# A nanobody against a bacterial DUF3846 domain-containing protein

A glutamate in one of the target's loops marked the site, with arginine, tyrosine and leucine side chains of the starting nanobody gathered around it. The target was a bacterial DUF3846 domain-containing protein, possibly a single domain of it. All structures and effects on binding described here came from structure prediction, not from laboratory tests.

Target sequence: MKAILINADERKITAVDAGDPNKSLERLRELIGCEWVQPVVIGENLTLWLDEEGRLKLPKAGFNLKDIPTDFVGNGVLLGGDADQVKPCHVPADIVAMGVKWLAPGEVTPPGRPEIHFI

Starting nanobody (VHH): EVQLVESGGGQVETGGSLRLSCQASGSTFGIFRMAWFRQRPGKEREFVATIIFIDNSTTYGSSVKGRFTISRDNAKSTVYLQMNSLKPEDTAVYYCYALVGLDRSWGQGTQVTVSS

Numbering ran sequentially along each chain, without an antibody scheme. Each mutant was made from the best design so far, called the baseline, and compared with it.

## CDR1 and CDR2 around target L25 and W36

The first mutation, I31Q, replaced a CDR1 isoleucine that only grazed target D84. Predicted binding after I31Q was much weaker. The mutant could not be placed reliably on the target. So light a contact did not explain the loss, though the hydrophobic isoleucine may have helped shape its own loop.

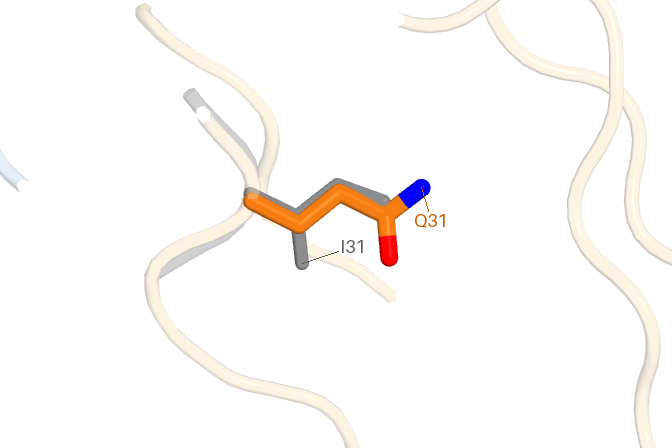
I31Q laid onto the baseline pose, with the old side chain gray and the new one orange; target residues, blue in other close-ups, were too distant to draw. Here and below, any dashes link polar atoms that lie close in one sampled model; the text goes by what most predictions agree on, which may be fewer bonds.

T50V and I54S were made together in CDR2, where T50 rested on target W36 and I54 lay against target L25 and D84. Following these mutations, the nanobody was predicted to bind far more weakly. No dependable binding mode emerged. Losing either the threonine hydroxyl or the isoleucine's bulk could have been responsible.

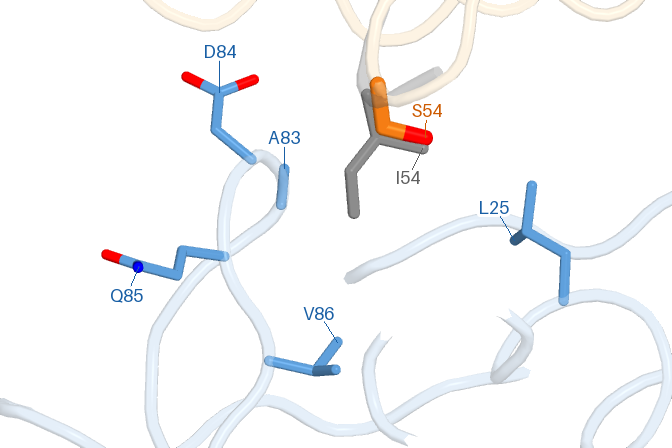
I54S with target L25, A83, D84, Q85 and V86.

The next mutant combined F32G with I54Y. In CDR1, F32 nestled among target L25, V37, P39 and W49, while binder I54 met target L25 and D84. The pair sharply decreased predicted affinity, and the complex was left uncertain. Glycine probably left a hydrophobic patch uncovered, but the tyrosine's share could not be separated.

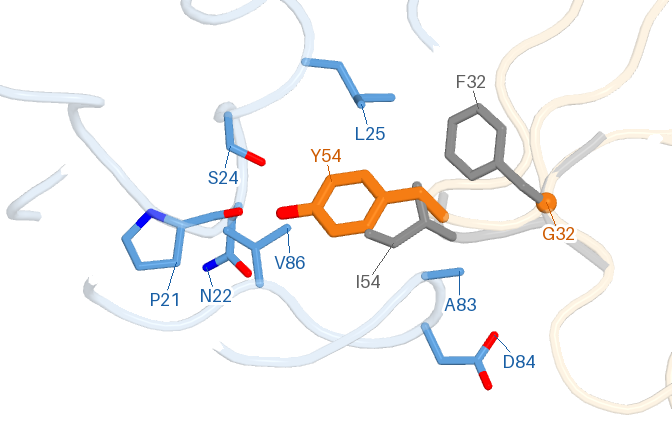
F32G and I54Y laid onto the baseline pose, near target residues including S24, L25, A83 and D84.

F32M exchanged the same ring, seated on target L25, V37, P39 and W49, for a flexible thioether chain. Modelled binding after F32M was much weaker, with no trustworthy pose. Hydrophobicity alone seemed insufficient, and the patch probably suited the flat, rigid shape of phenylalanine.

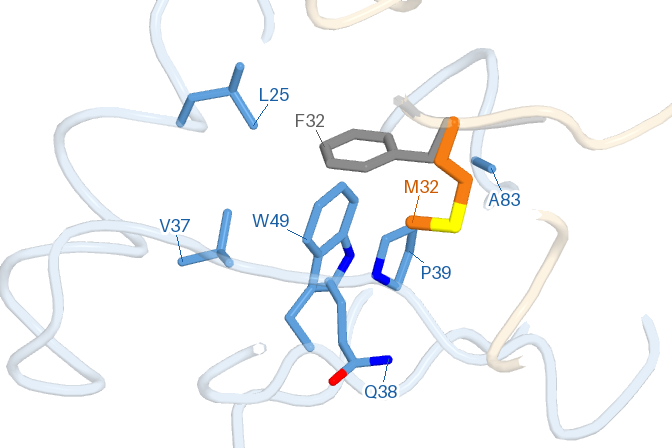
F32M laid onto the baseline pose, with target L25, V37, Q38, P39, W49 and A83.

I52V shortened a CDR2 side chain that leaned on target L25, and V100K added a charge at a CDR3 position without a lasting target contact. Following both, the nanobody was expected to bind more strongly, and this mutant became the baseline. V52 only brushed target L25, and K100 found no steady partner. Binder F32 gained target A83, while binder R104 lost its salt bridge to target E115. The smaller valine may have let the loops settle differently, but neither mutation was tested alone.

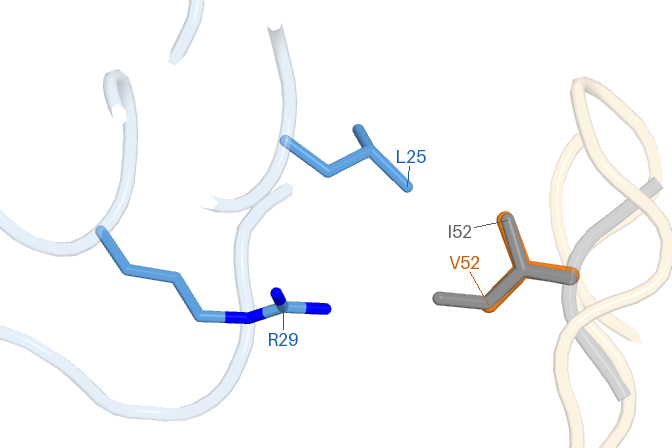
I52V with target L25 and R29.

## CDR3 and the rim near target D84

L99M altered a CDR3 leucine that lay against target Q38 and E52. The change greatly decreased computed affinity. Methionine kept both partners, and binder R104 regained target E115 but lost a salt bridge it had been making to target E52. Hydrogen bonds also disappeared between binder R33 and the target V37 backbone, and between the binder G101 backbone and target Q38. Branched leucine probably kept this polar network aligned.

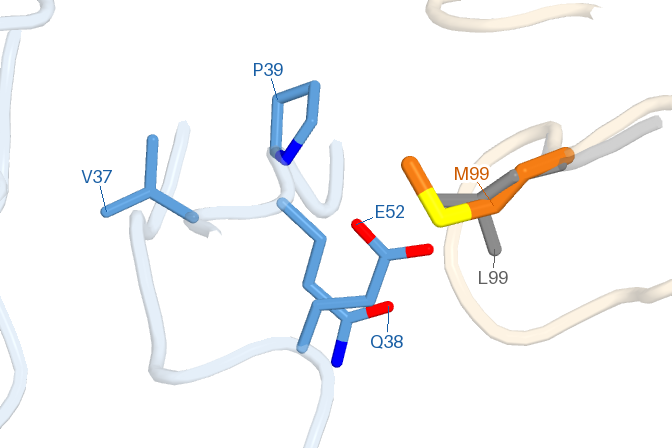
L99M with target V37, Q38, P39 and E52.

I31H put an imidazole at the CDR1 position that skimmed target D84. Predicted binding after I31H was far weaker, and no reliable complex was obtained. Both polar replacements had now fared alike, suggesting a structural role for isoleucine that its target contacts did not reveal.

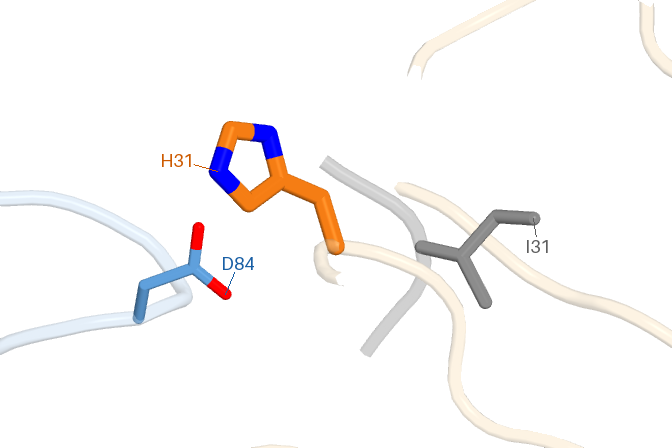
I31H laid onto the baseline pose, beside target D84.

R104K changed a CDR3 arginine that formed a salt bridge with target E52 and a hydrogen bond to its backbone. Following R104K, the nanobody was predicted to bind more strongly, and the mutation joined the baseline. Lysine kept the backbone bond but paired with target E115. Binder F32 picked up target V37, and binder Y97 lost its packing against target I116. The compact amine may have fitted better between the E52 backbone and the E115 carboxylate of the target.

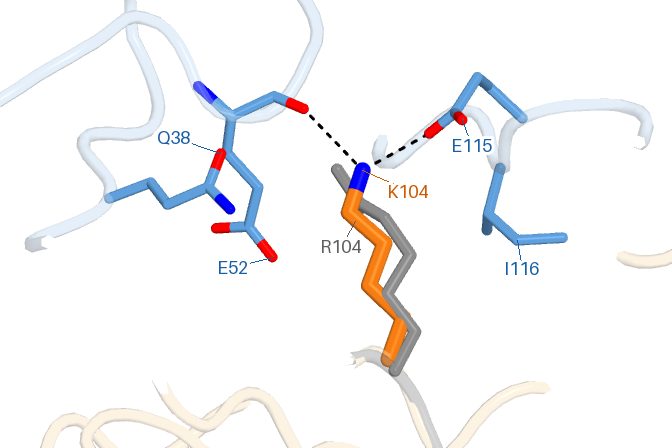
R104K with target Q38, E52, E115 and I116.

I54L moved the branch point of the CDR2 side chain touching target L25 and D84. The change left predicted affinity about the same and was not kept. Leucine held both contacts and also reached target V86. Similar size and hydrophobicity probably made the two isomers interchangeable here.

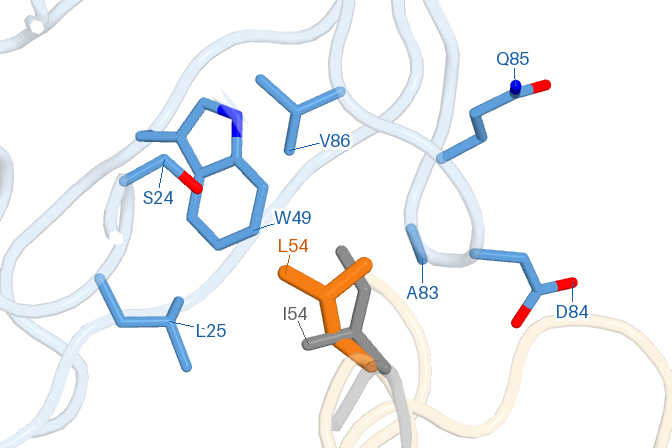
I54L among target residues including L25, W49, D84 and V86.

K104Y put an uncharged ring in place of the lysine that linked the target's E52 backbone and E115 side chain. Computed binding after K104Y was weaker, so lysine stayed. Tyrosine gave up both links to lie against target Q38 and hydrogen-bond with it. Binder L102 gained target T70, and binder F32 lost target V37. This acidic corner apparently preferred a positive charge.

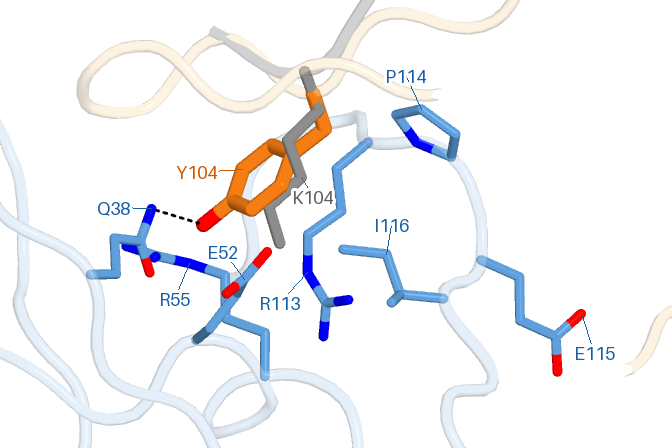
K104Y among target residues including Q38, E52, E115 and I116.

## Target W36 and the adjoining strand

T50Y enlarged the small CDR2 residue that sat against target W36. Following T50Y, the nanobody was expected to bind much more weakly. Its placement became uncertain, plausibly because there was no room for another ring beside the tryptophan.

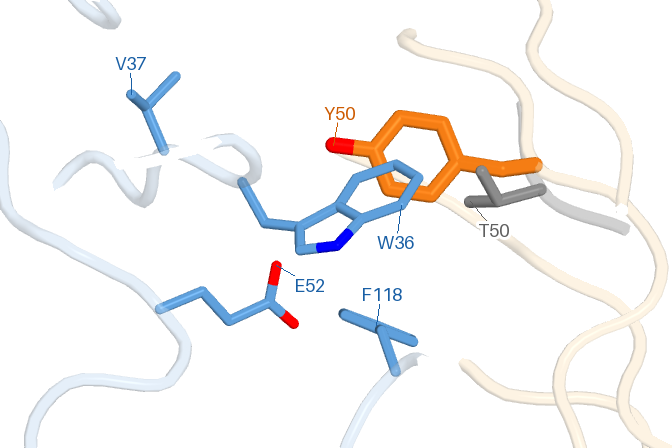
T50Y with target W36, V37, E52 and F118.

R33K and G101F came as a pair. In CDR1, R33 lay against target W36 and F118, hydrogen-bonded to the target V37 backbone and formed a salt bridge with target E52. In CDR3, the G101 backbone bonded to target Q38. Together the mutations steeply decreased modelled affinity, leaving no credible pose. Lysine may have failed to replace the flat, multiply bonding guanidinium, or phenylalanine may have strained a turn that needed glycine.

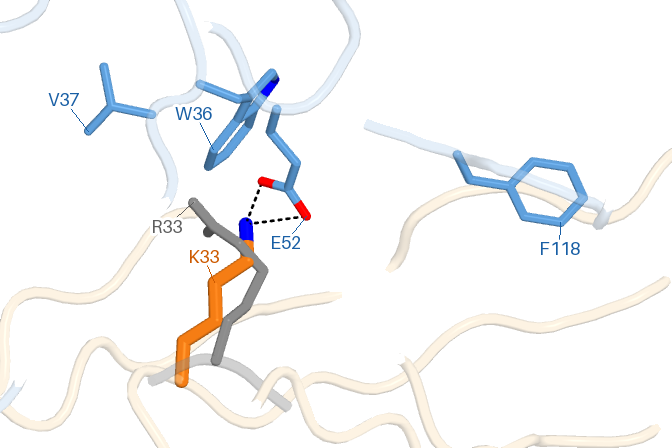
R33K with target W36, V37, E52 and F118.

F32Y added a hydroxyl to the CDR1 ring surrounded by target L25, V37, P39, W49 and A83. Predicted binding after F32Y was much weaker. Tyrosine retained target P39, W49 and A83 but lost the rest, and binder I54 slipped off target L25. The hydroxyl probably could not be buried in this nonpolar patch and displaced the ring.

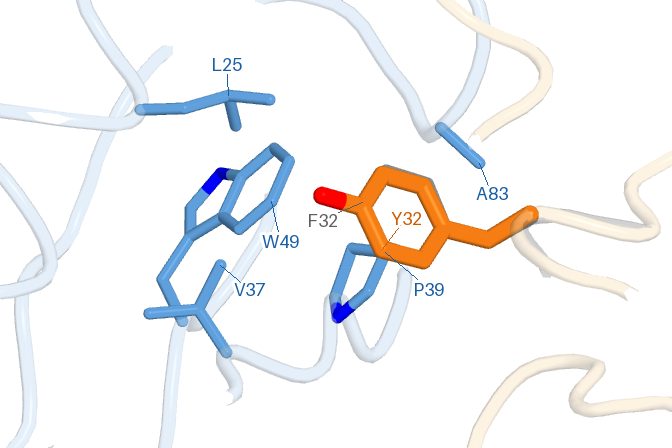
F32Y with target L25, V37, P39, W49 and A83.

## CDR2 and the neighbouring loops

A35P, at a CDR1 alanine in faint contact with target F118, was combined with I54L, at the residue facing target L25 and D84. Following these mutations, the nanobody was predicted to bind far more weakly and had no well-defined position. Since I54L alone had been neutral on this baseline, proline was the likely cause. It lacks a backbone amide hydrogen and may have distorted the local fold.

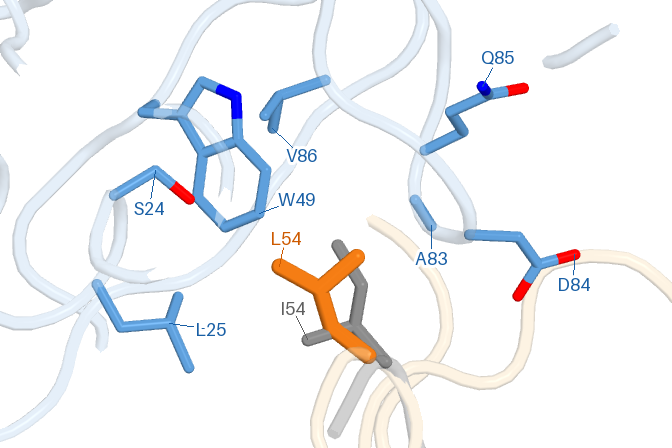
I54L with target residues including L25, W49, D84 and V86.

D55S removed a CDR2 charge that just reached target L25, and G101R replaced the CDR3 glycine whose backbone bonded to target Q38. The double change greatly decreased expected affinity, and no contacts could be assigned with confidence. Both mutants lacking G101 had fared poorly, consistent with a need for its flexible backbone, but each carried another mutation.

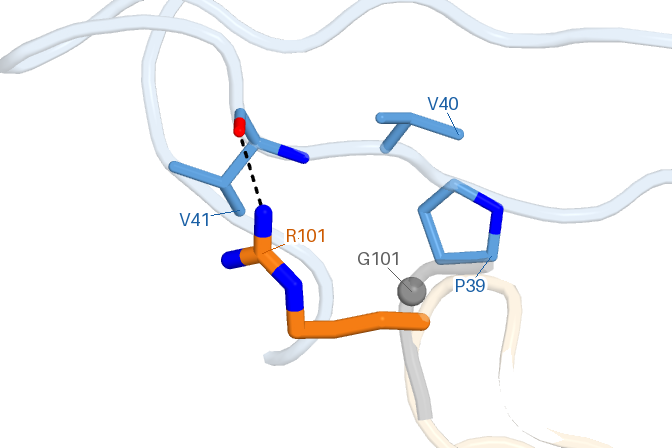
G101R with target P39, V40 and V41.

T50V, now alone, swapped a hydroxyl for a methyl on the residue adjoining target W36. Modelled binding after T50V was far weaker, again without a reliable pose. Valine nearly matches threonine in size, so the hydroxyl seemed important, although no hydrogen bond to the target accounted for this. T50V might therefore have sufficed to explain the earlier loss alongside I54S.

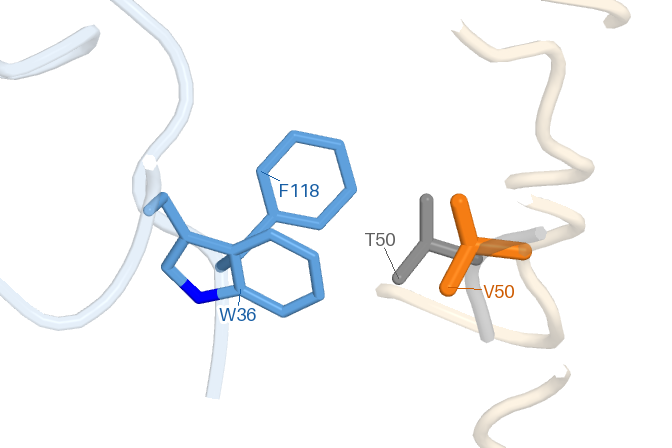
T50V with target W36 and F118.

I54M placed a longer, unbranched chain where isoleucine touched target L25 and D84. Following I54M, the nanobody was predicted to bind more strongly, and the mutation was kept. Methionine preserved both contacts and extended to target W49 and Q85, while framework F47 of the binder gained target I119. Its reach and flexibility probably filled space that neither isoleucine nor leucine could.

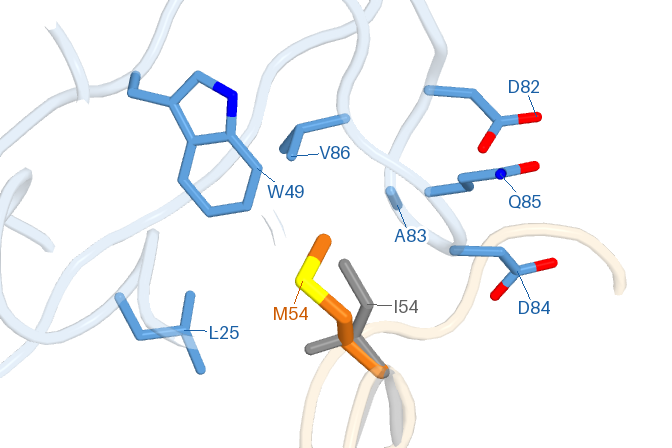
I54M among target residues including L25, W49, D84 and Q85.

## The whole interface

The best design carried I52V, I54M, V100K and R104K. Its predicted binding was much stronger than that of the starting nanobody, and its interface was modelled with confidence.

Final sequence: EVQLVESGGGQVETGGSLRLSCQASGSTFGIFRMAWFRQRPGKEREFVATIVFMDNSTTYGSSVKGRFTISRDNAKSTVYLQMNSLKPEDTAVYYCYALKGLDKSWGQGTQVTVSS

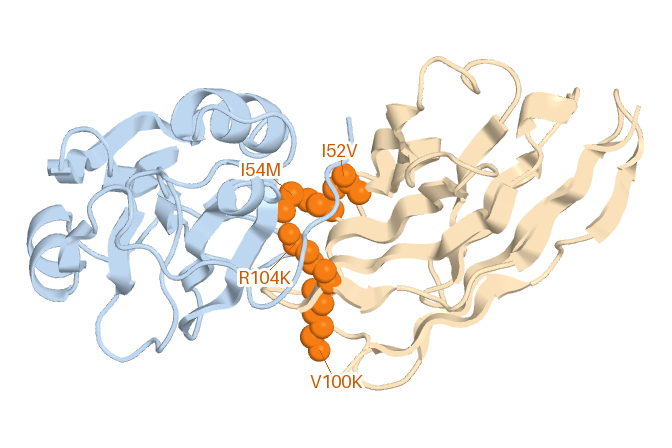
The final complex, with the target pale blue, the binder pale orange and the side chains that differed from the start as orange spheres.

The predictions favored a binder that covered the hydrophobic patch around target L25 and W49 with phenylalanine at 32 and a long, flexible methionine at 54. Beside target W36, they favored threonine at 50. Around target Q38, E52 and E115, they preferred leucine at 99 and a positive charge at 104, with lysine ahead of arginine. Binder V52 and K100 were supported only as a pair, and the case for keeping R33 and G101 rested on their hydrogen bonds and on double mutants. The binder's aromatic F37, F47, Y97 and W106 covered target I116, F118 and I119, but were never varied.

The predictions disfavored polar residues at binder position 31, tyrosine at 50 or 104, and probably proline at 35. They also warned against seemingly mild swaps in the binder's central contacts, since F32Y, F32M, T50V and L99M each carried a large predicted cost.